# Nanobody variants against a PqqD family chaperone

Target, a lasso peptide biosynthesis PqqD family chaperone: MIRKQNISLHHTIVQGKGNIVSNMDGEKVMLSIQNGKYYNLGEMGGTIWDFIENPTSVTQLVAALISEYEVEQSTCEEQVISFLELLLEENLVEIVEGRNK

Starting nanobody: QVQLQESGGGLVQPGGSLRLSCAASGFTISGAAMYWVRQAPEKGLEWVSTIRRKGGTTYYKDSVKGRFTVSRDNAKNTLYLQMNSLKPEDAAQYYCAKRDLLSIIRTWDELSRGQGTQVTVSS

Predicted complex (target, then binder):
Amino acid sequence: MIRKQNISLHHTIVQGKGNIVSNMDGEKVMLSIQNGKYYNLGEMGGTIWDFIENPTSVTQLVAALISEYEVEQSTCEEQVISFLELLLEENLVEIVEGRNK
Amino acid sequence: QVQLQESGGGLVQPGGSLRLSCAASGFTISGAAMYWVRQAPEKGLEWVSTIRRKGGTTYYKDSVKGRFTVSRDNAKNTLYLQMNSLKPEDAAQYYCAKRDLLSIIRTWDELSRGQGTQVTVSS
Repeated sequence: MIRKQNISLHHTIVQGKGNIVSNMDGEKVMLSIQNGKYYNLGEMGGTIWDFIENPTSVTQLVAALISEYEVEQSTCEEQVISFLELLLEENLVEIVEGRNK
Repeated sequence: QVQLQESGGGLVQPGGSLRLSCAASGFTISGAAMYWVRQAPEKGLEWVSTIRRKGGTTYYKDSVKGRFTVSRDNAKNTLYLQMNSLKPEDAAQYYCAKRDLLSIIRTWDELSRGQGTQVTVSS
């Protein structure tokens, strides 16, 4: 059994490939062929999904979301990390290994 | 703590109208996507309507479009569903539901909802 990987503010995240994605009634919905599962990511989850079409750090993602959704910093960080960890557990996103500077 | 309390259901003849209310506490209703879902006997939960947090854009299941209107009153922290031209197929237990800002769901059962209010349509 693979251990759940923790995501941190310094990680860079990108969409996994091979998923069928569409907008349905203002929410991002996804079919994972690999998992054989349907996911409804919602509105804000869909915004995150769109941002990580290209590799994006968690820090950058949080900053963009605070501006758009008017949420408190630490709450947004916690919720974004938790959301991304769920996506990672389902193999829907990937962590891109980067260099610390 | 988040609480939702639906009310306003009842018995109505076909073609009649009802207005459902959902009193919310523990969060600001304008800051969340809010939903109406319903469950008829021996069926699963069915999505009816959405109102988005930002801009308040509304969406409806095709079979209720033009007949139902979702709205909210931010001062009262209350969500509404105006149901006009009711049909027997609209009879169900109606729930309002809140989606956590960042959540992944696969079925409507996964949303936080209240106890529901019964809508019965019969002649």

The site spanned a target loop at D25 and G26, strands carrying E27 and Y39 to G42, and a helical surface including E43, M44 and F83, with Y69 in another loop. Both chains are numbered sequentially, without an antibody scheme, and every swap was made in the nanobody. All structures and binding effects were predicted by a model, so experiments might show otherwise.

## 1. Y35->N

Computed binding went down with Y35->N in CDR1, and the starting design was retained. Tyrosine had rested against target E27 and hydrogen-bonded to it. Asparagine hardly made contact, probably because it was too short.

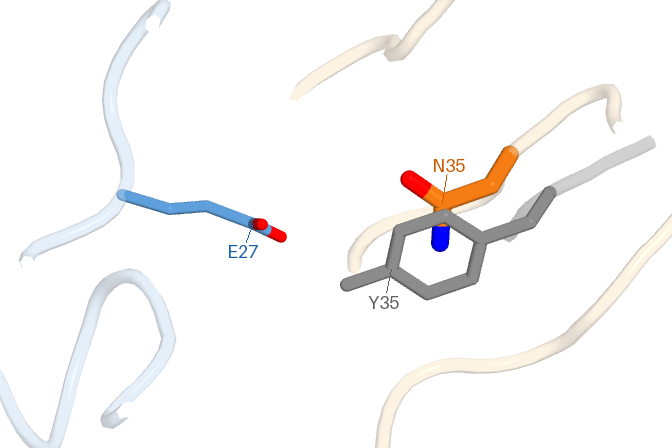
Y35->N beside target E27, with the old side chain in gray, the new one in orange and the target in blue. Each close-up shows one of several predicted models, with close polar atoms joined by dashes; the text follows the consensus of the predictions, so the two can differ.

## 2. I104->L

I104->L in CDR3 left computed binding about level and was not kept. Leucine still met target Y39, L41 and L87 but lost F83, suggesting that this hydrophobic patch tolerated some variation in aliphatic shape.

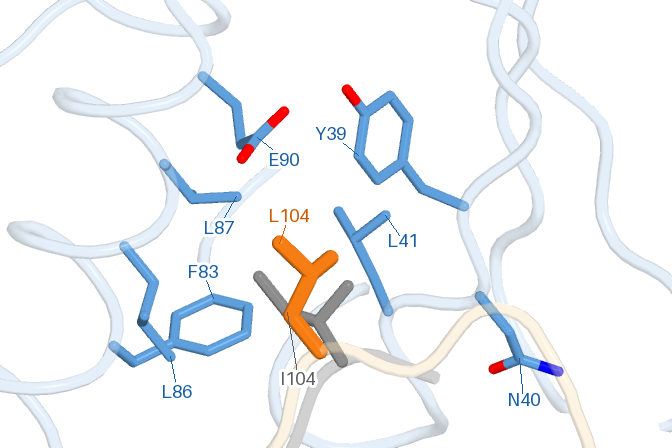
I104->L among target Y39, L41, F83 and L87.

## 3. Y59->F

The Y59->F design outperformed the start in silico and became the best design so far. Either ring at this CDR2 position lay against target D25 and G26. With the hydroxyl gone, nanobody R52 gained a hydrogen bond to the target G26 backbone, so the benefit may have been indirect.

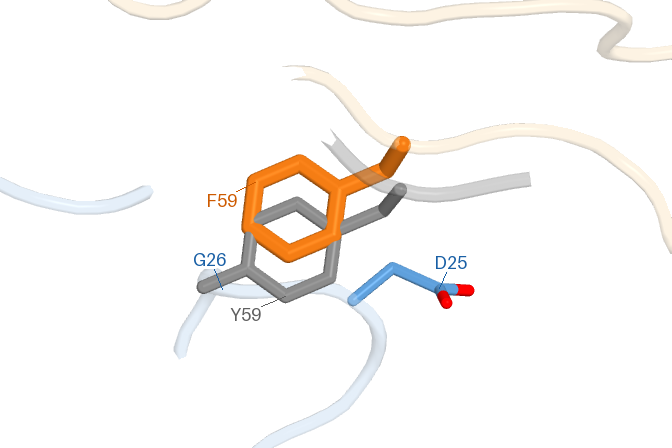
Y59->F beside target D25 and G26.

## 4. I105->L

Computed binding fell sharply when I105->L was made in CDR3 of the F59 design. Leucine preserved the backbone-to-backbone hydrogen bond with target N40 but no longer nestled against that residue, and nanobody R52 lost its bond to target G26. The fit seemed to depend on isoleucine's shape, which branches close to the backbone.

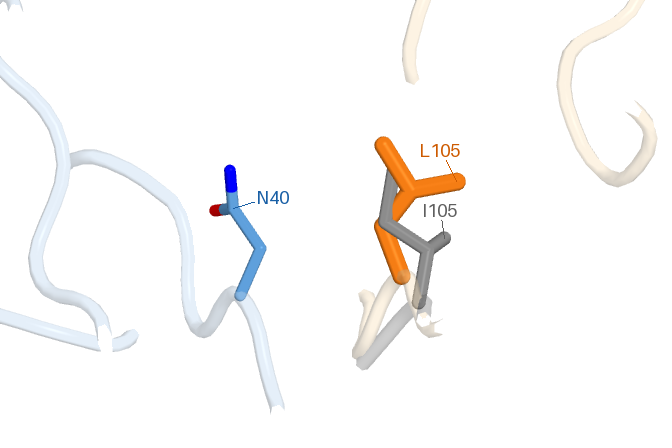
I105->L next to target N40.

## 5. I105->S

I105->S underperformed the best design so far by a wide margin in silico. The nanobody could not be placed reliably, leaving its contacts unknown. Small, polar serine presumably could not replace isoleucine's bulk against target N40.

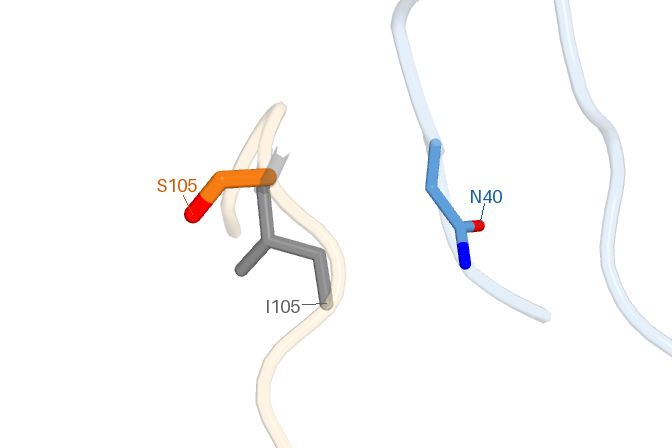
I105->S with target N40.

## 6. R99->N

With R99->N in CDR3, computed binding went down steeply. Arginine had formed a salt bridge with target E27 and hydrogen bonds to target N40, including its backbone. The variant gave no dependable binding arrangement, plausibly because asparagine lacked both the charge and the reach to link those residues.

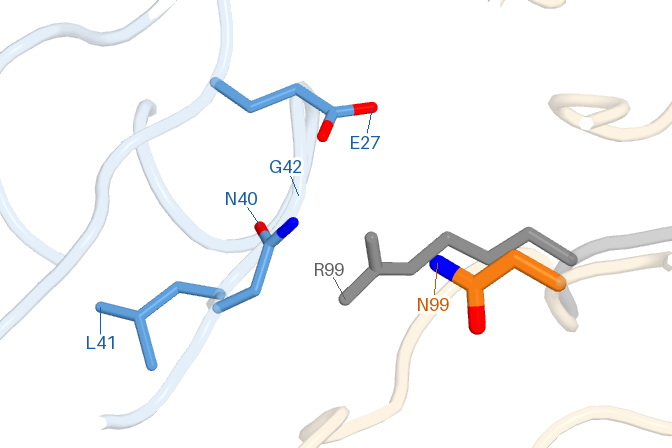
R99->N near target E27 and N40.

## 7. R52->N

The CDR2 swap R52->N caused a large drop in computed binding. Arginine had leaned on target E43 and hydrogen-bonded to the target G26 backbone, whereas asparagine held no lasting contact, probably for lack of length. Nanobody I104 also lost contact with target L86.

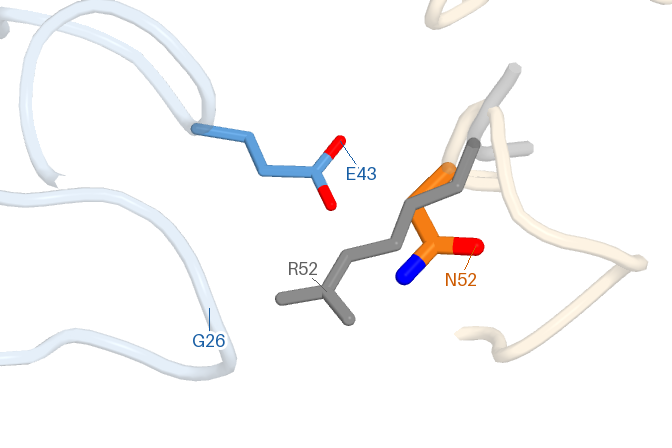
R52->N with target G26 and E43.

## 8. F59->N

F59->N fared far worse in silico than the best design so far. Asparagine reached target D25 but not G26, suggesting that a small amide covered this loop less well than a flat ring.

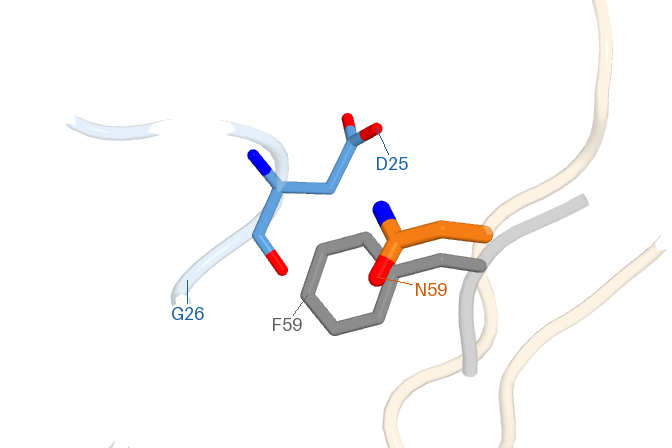
F59->N at target D25 and G26.

## 9. R53->I

Computed binding went up with R53->I in CDR2, which was carried forward alongside F59. Arginine had only grazed target Y69, E70 and V71 in the preceding best design. Isoleucine settled against target E43, M44 and Y69, and its backbone hydrogen-bonded to E43.

Its neighbours responded too: nanobody K54 gained a backbone hydrogen bond to target E43 and a salt bridge with target E68, while nanobody R52 traded its hydrogen bond to target G26 for close contact. A compact hydrophobic side chain apparently let the whole loop seat better.

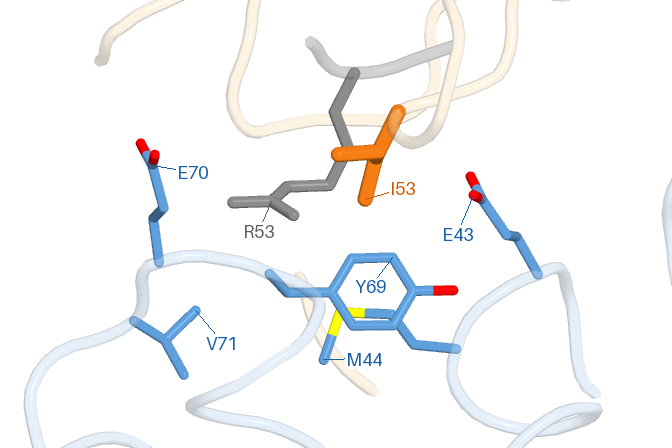
R53->I among target E43, M44 and Y69.

## 10. I104->V

I104->V made little difference to computed binding, so isoleucine stayed. Valine retained target Y39, L41 and F83 and exchanged L87 for L86. The patch seemed able to accommodate a slightly smaller aliphatic residue.

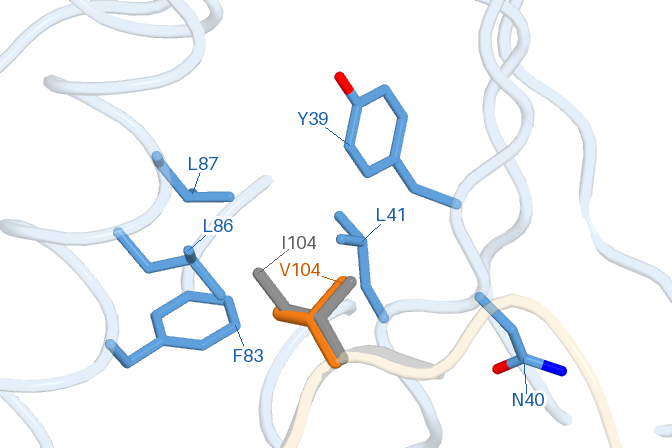
I104->V with target Y39, L41, F83, L86 and L87.

## 11. L101->P

L101->P in CDR3 outperformed the best design so far in silico and joined F59 and I53 in later designs. Leucine had contacted target M44, V71 and Q79, while proline met only Q79, so the contacts did not explain the gain. Proline restricts the backbone and may have steadied the loop in a suitable shape.

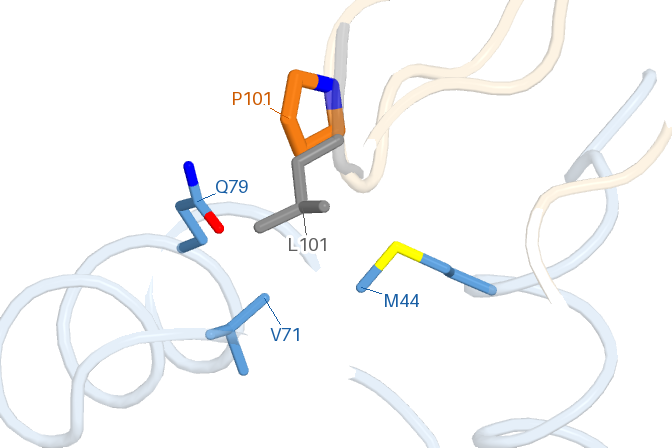
L101->P near target M44, V71 and Q79.

## 12. I105->F

Computed binding dropped heavily after I105->F. Phenylalanine kept both the backbone hydrogen bond and the close contact with target N40, but nanobody P101 lost target Q79 and nanobody I104 lost target L87. The larger ring may have displaced the rest of CDR3.

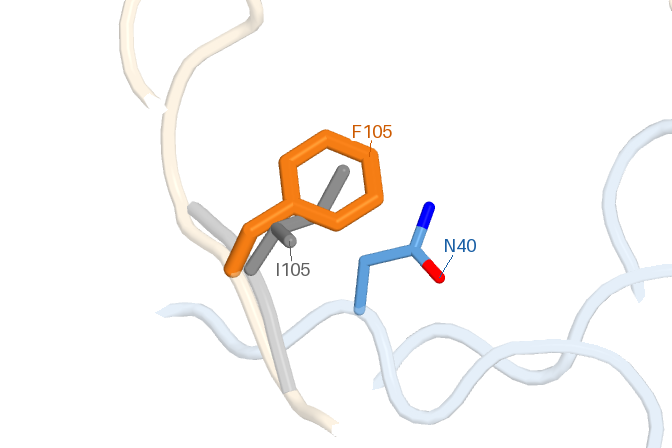
I105->F beside target N40.

## 13. F59->M

The F59->M design underperformed severely in silico. Methionine still touched target D25 and G26, although nanobody P101 parted from target Q79. Local contacts offered little explanation, but a flexible chain may have supported the interface less well than a rigid ring.

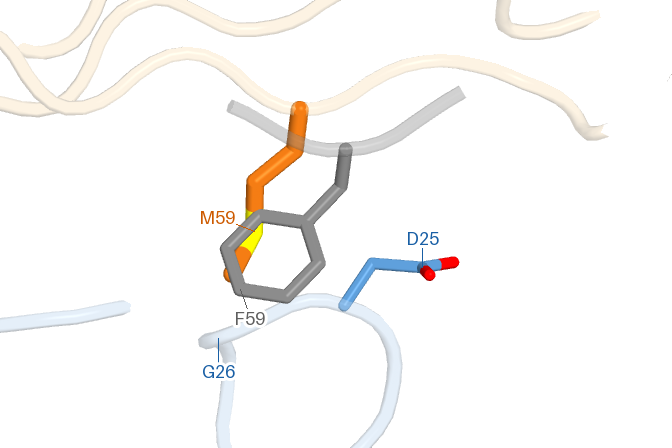
F59->M next to target D25 and G26.

## 14. F59->Y

Restoring tyrosine with F59->Y left computed binding essentially unchanged, and F59 remained. Contacts with target D25 and G26 persisted, and nanobody I104 added target L86. Phenylalanine's earlier advantage thus appeared to depend on the surrounding sequence.

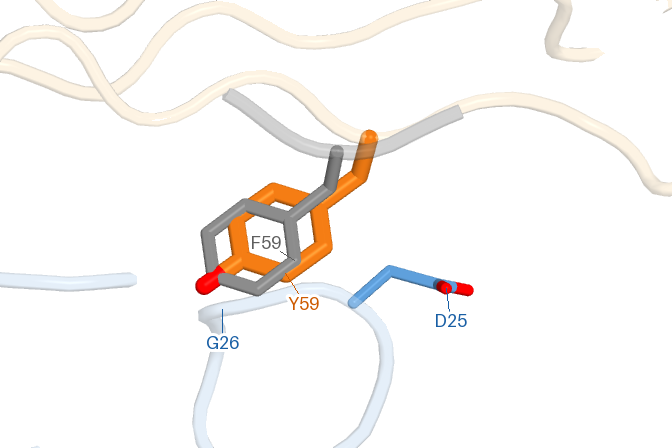
F59->Y with target D25 and G26.

## 15. I104->H

I104->H sent computed binding far down. Histidine held target Y39 and L41 but gave up F83 and L87. Nanobody R99 also fitted less closely against target N40, and nanobody P101 lost target Q79. A polar ring probably matched this greasy patch poorly.

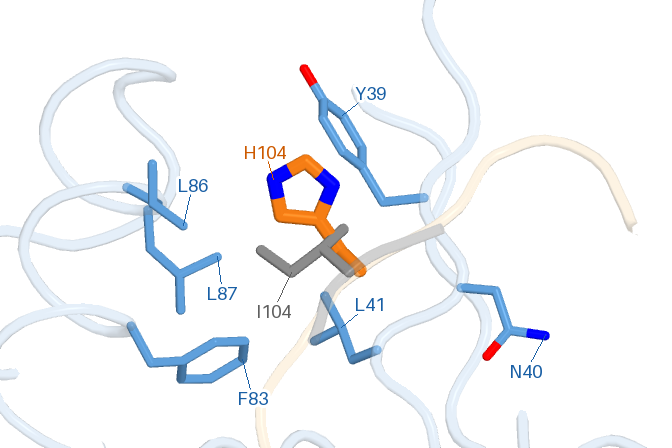
I104->H among target Y39, L41, F83 and L87.

## 16. S103->N

The S103->N design roughly matched the best design so far in silico and was not adopted. Either residue at this CDR3 position merely brushed target N40 and L41, which likely explained the tolerance. Nanobody I104 gained contact with target L86 without evident benefit.

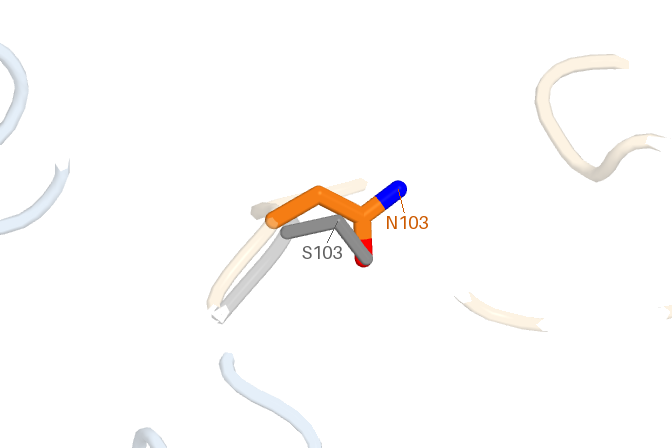
S103->N, with no target residue near enough to be drawn.

## 17. I53->Y

A large loss of computed binding followed I53->Y. Tyrosine reached target M44 and Y69 but lost both the contact and the backbone hydrogen bond with E43. Nanobody K54 lost its bonds to target E43 and E68, and nanobody R52 left target G26. The ring may have been too bulky for CDR2 to sit closely.

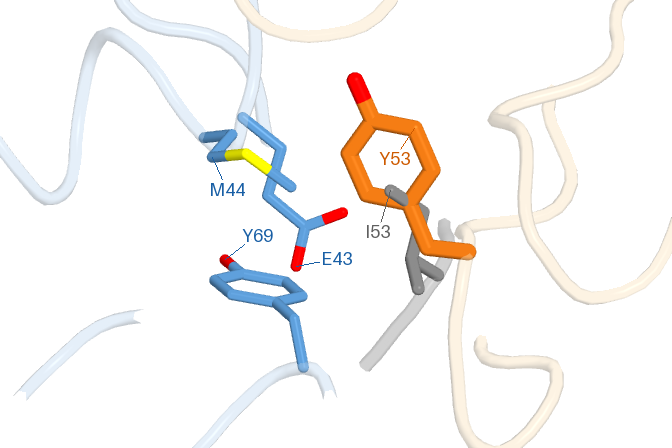
I53->Y beside target E43, M44 and Y69.

## 18. I53->K

I53->K underperformed greatly in silico. Lysine kept the backbone bond to target E43 and contact with Y69, but no longer lay snugly against E43 or M44. Nanobody K54 gained packing against target E68, while nanobody R52 lost target G26. As with arginine, a long charged chain seemed less suitable here than isoleucine.

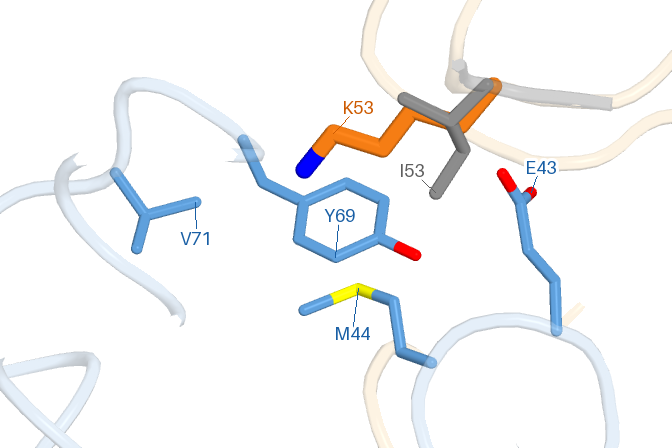
I53->K near target E43, M44, Y69 and V71.

## 19. R99->E

Computed binding went down drastically with R99->E. The links to target E27 and N40 vanished, and glutamate instead met target G42 and hydrogen-bonded to the E43 backbone. Nanobody I53 lost target M44, I104 lost target L41 and R52 lost target G26, while nanobody D62 approached the like-charged target D25. Repulsion from target E27 may have shifted the whole interface.

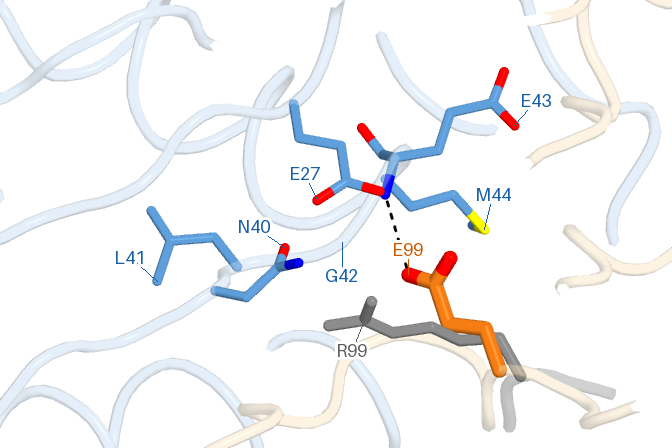
R99->E with target E27, N40, G42 and E43.

## The best design and what the target favored

The best design carried R53->I + Y59->F + L101->P and far outperformed the start in silico, with a confidently predicted interface.

Its sequence: QVQLQESGGGLVQPGGSLRLSCAASGFTISGAAMYWVRQAPEKGLEWVSTIRIKGGTTFYKDSVKGRFTVSRDNAKNTLYLQMNSLKPEDAAQYYCAKRDPLSIIRTWDELSRGQGTQVTVSS

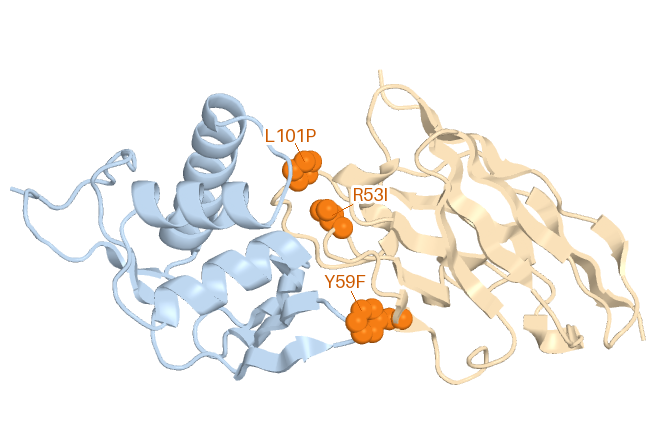
The final complex, with the target in pale blue, the nanobody in pale orange and the side chains from R53->I + Y59->F + L101->P as orange spheres.

Against the target's acidic residues, the predictions favored long basic side chains: nanobody R99 at target E27 and N40, and R52 at target E43. Nanobody Y35 supplied a further hydrogen bond to target E27. Nanobody position 59 called for an aromatic ring over target D25 and G26, and position 53 for compact, hydrophobic isoleucine beside target M44.

In CDR3, they favored proline at 101, an aliphatic residue at 104 and isoleucine at 105, while 103 accepted serine or asparagine. Nanobody L102 covered the helical patch around target M44, I48 and F83, W47 met target D25, and K54 paired with target E68, although these positions were never varied.

For predicted binding, the nanobody residues to avoid were asparagine at 35, 52, 59 or 99, glutamate at 99, tyrosine or a long basic chain at 53, methionine at 59, histidine at 104, and leucine, serine or phenylalanine at 105.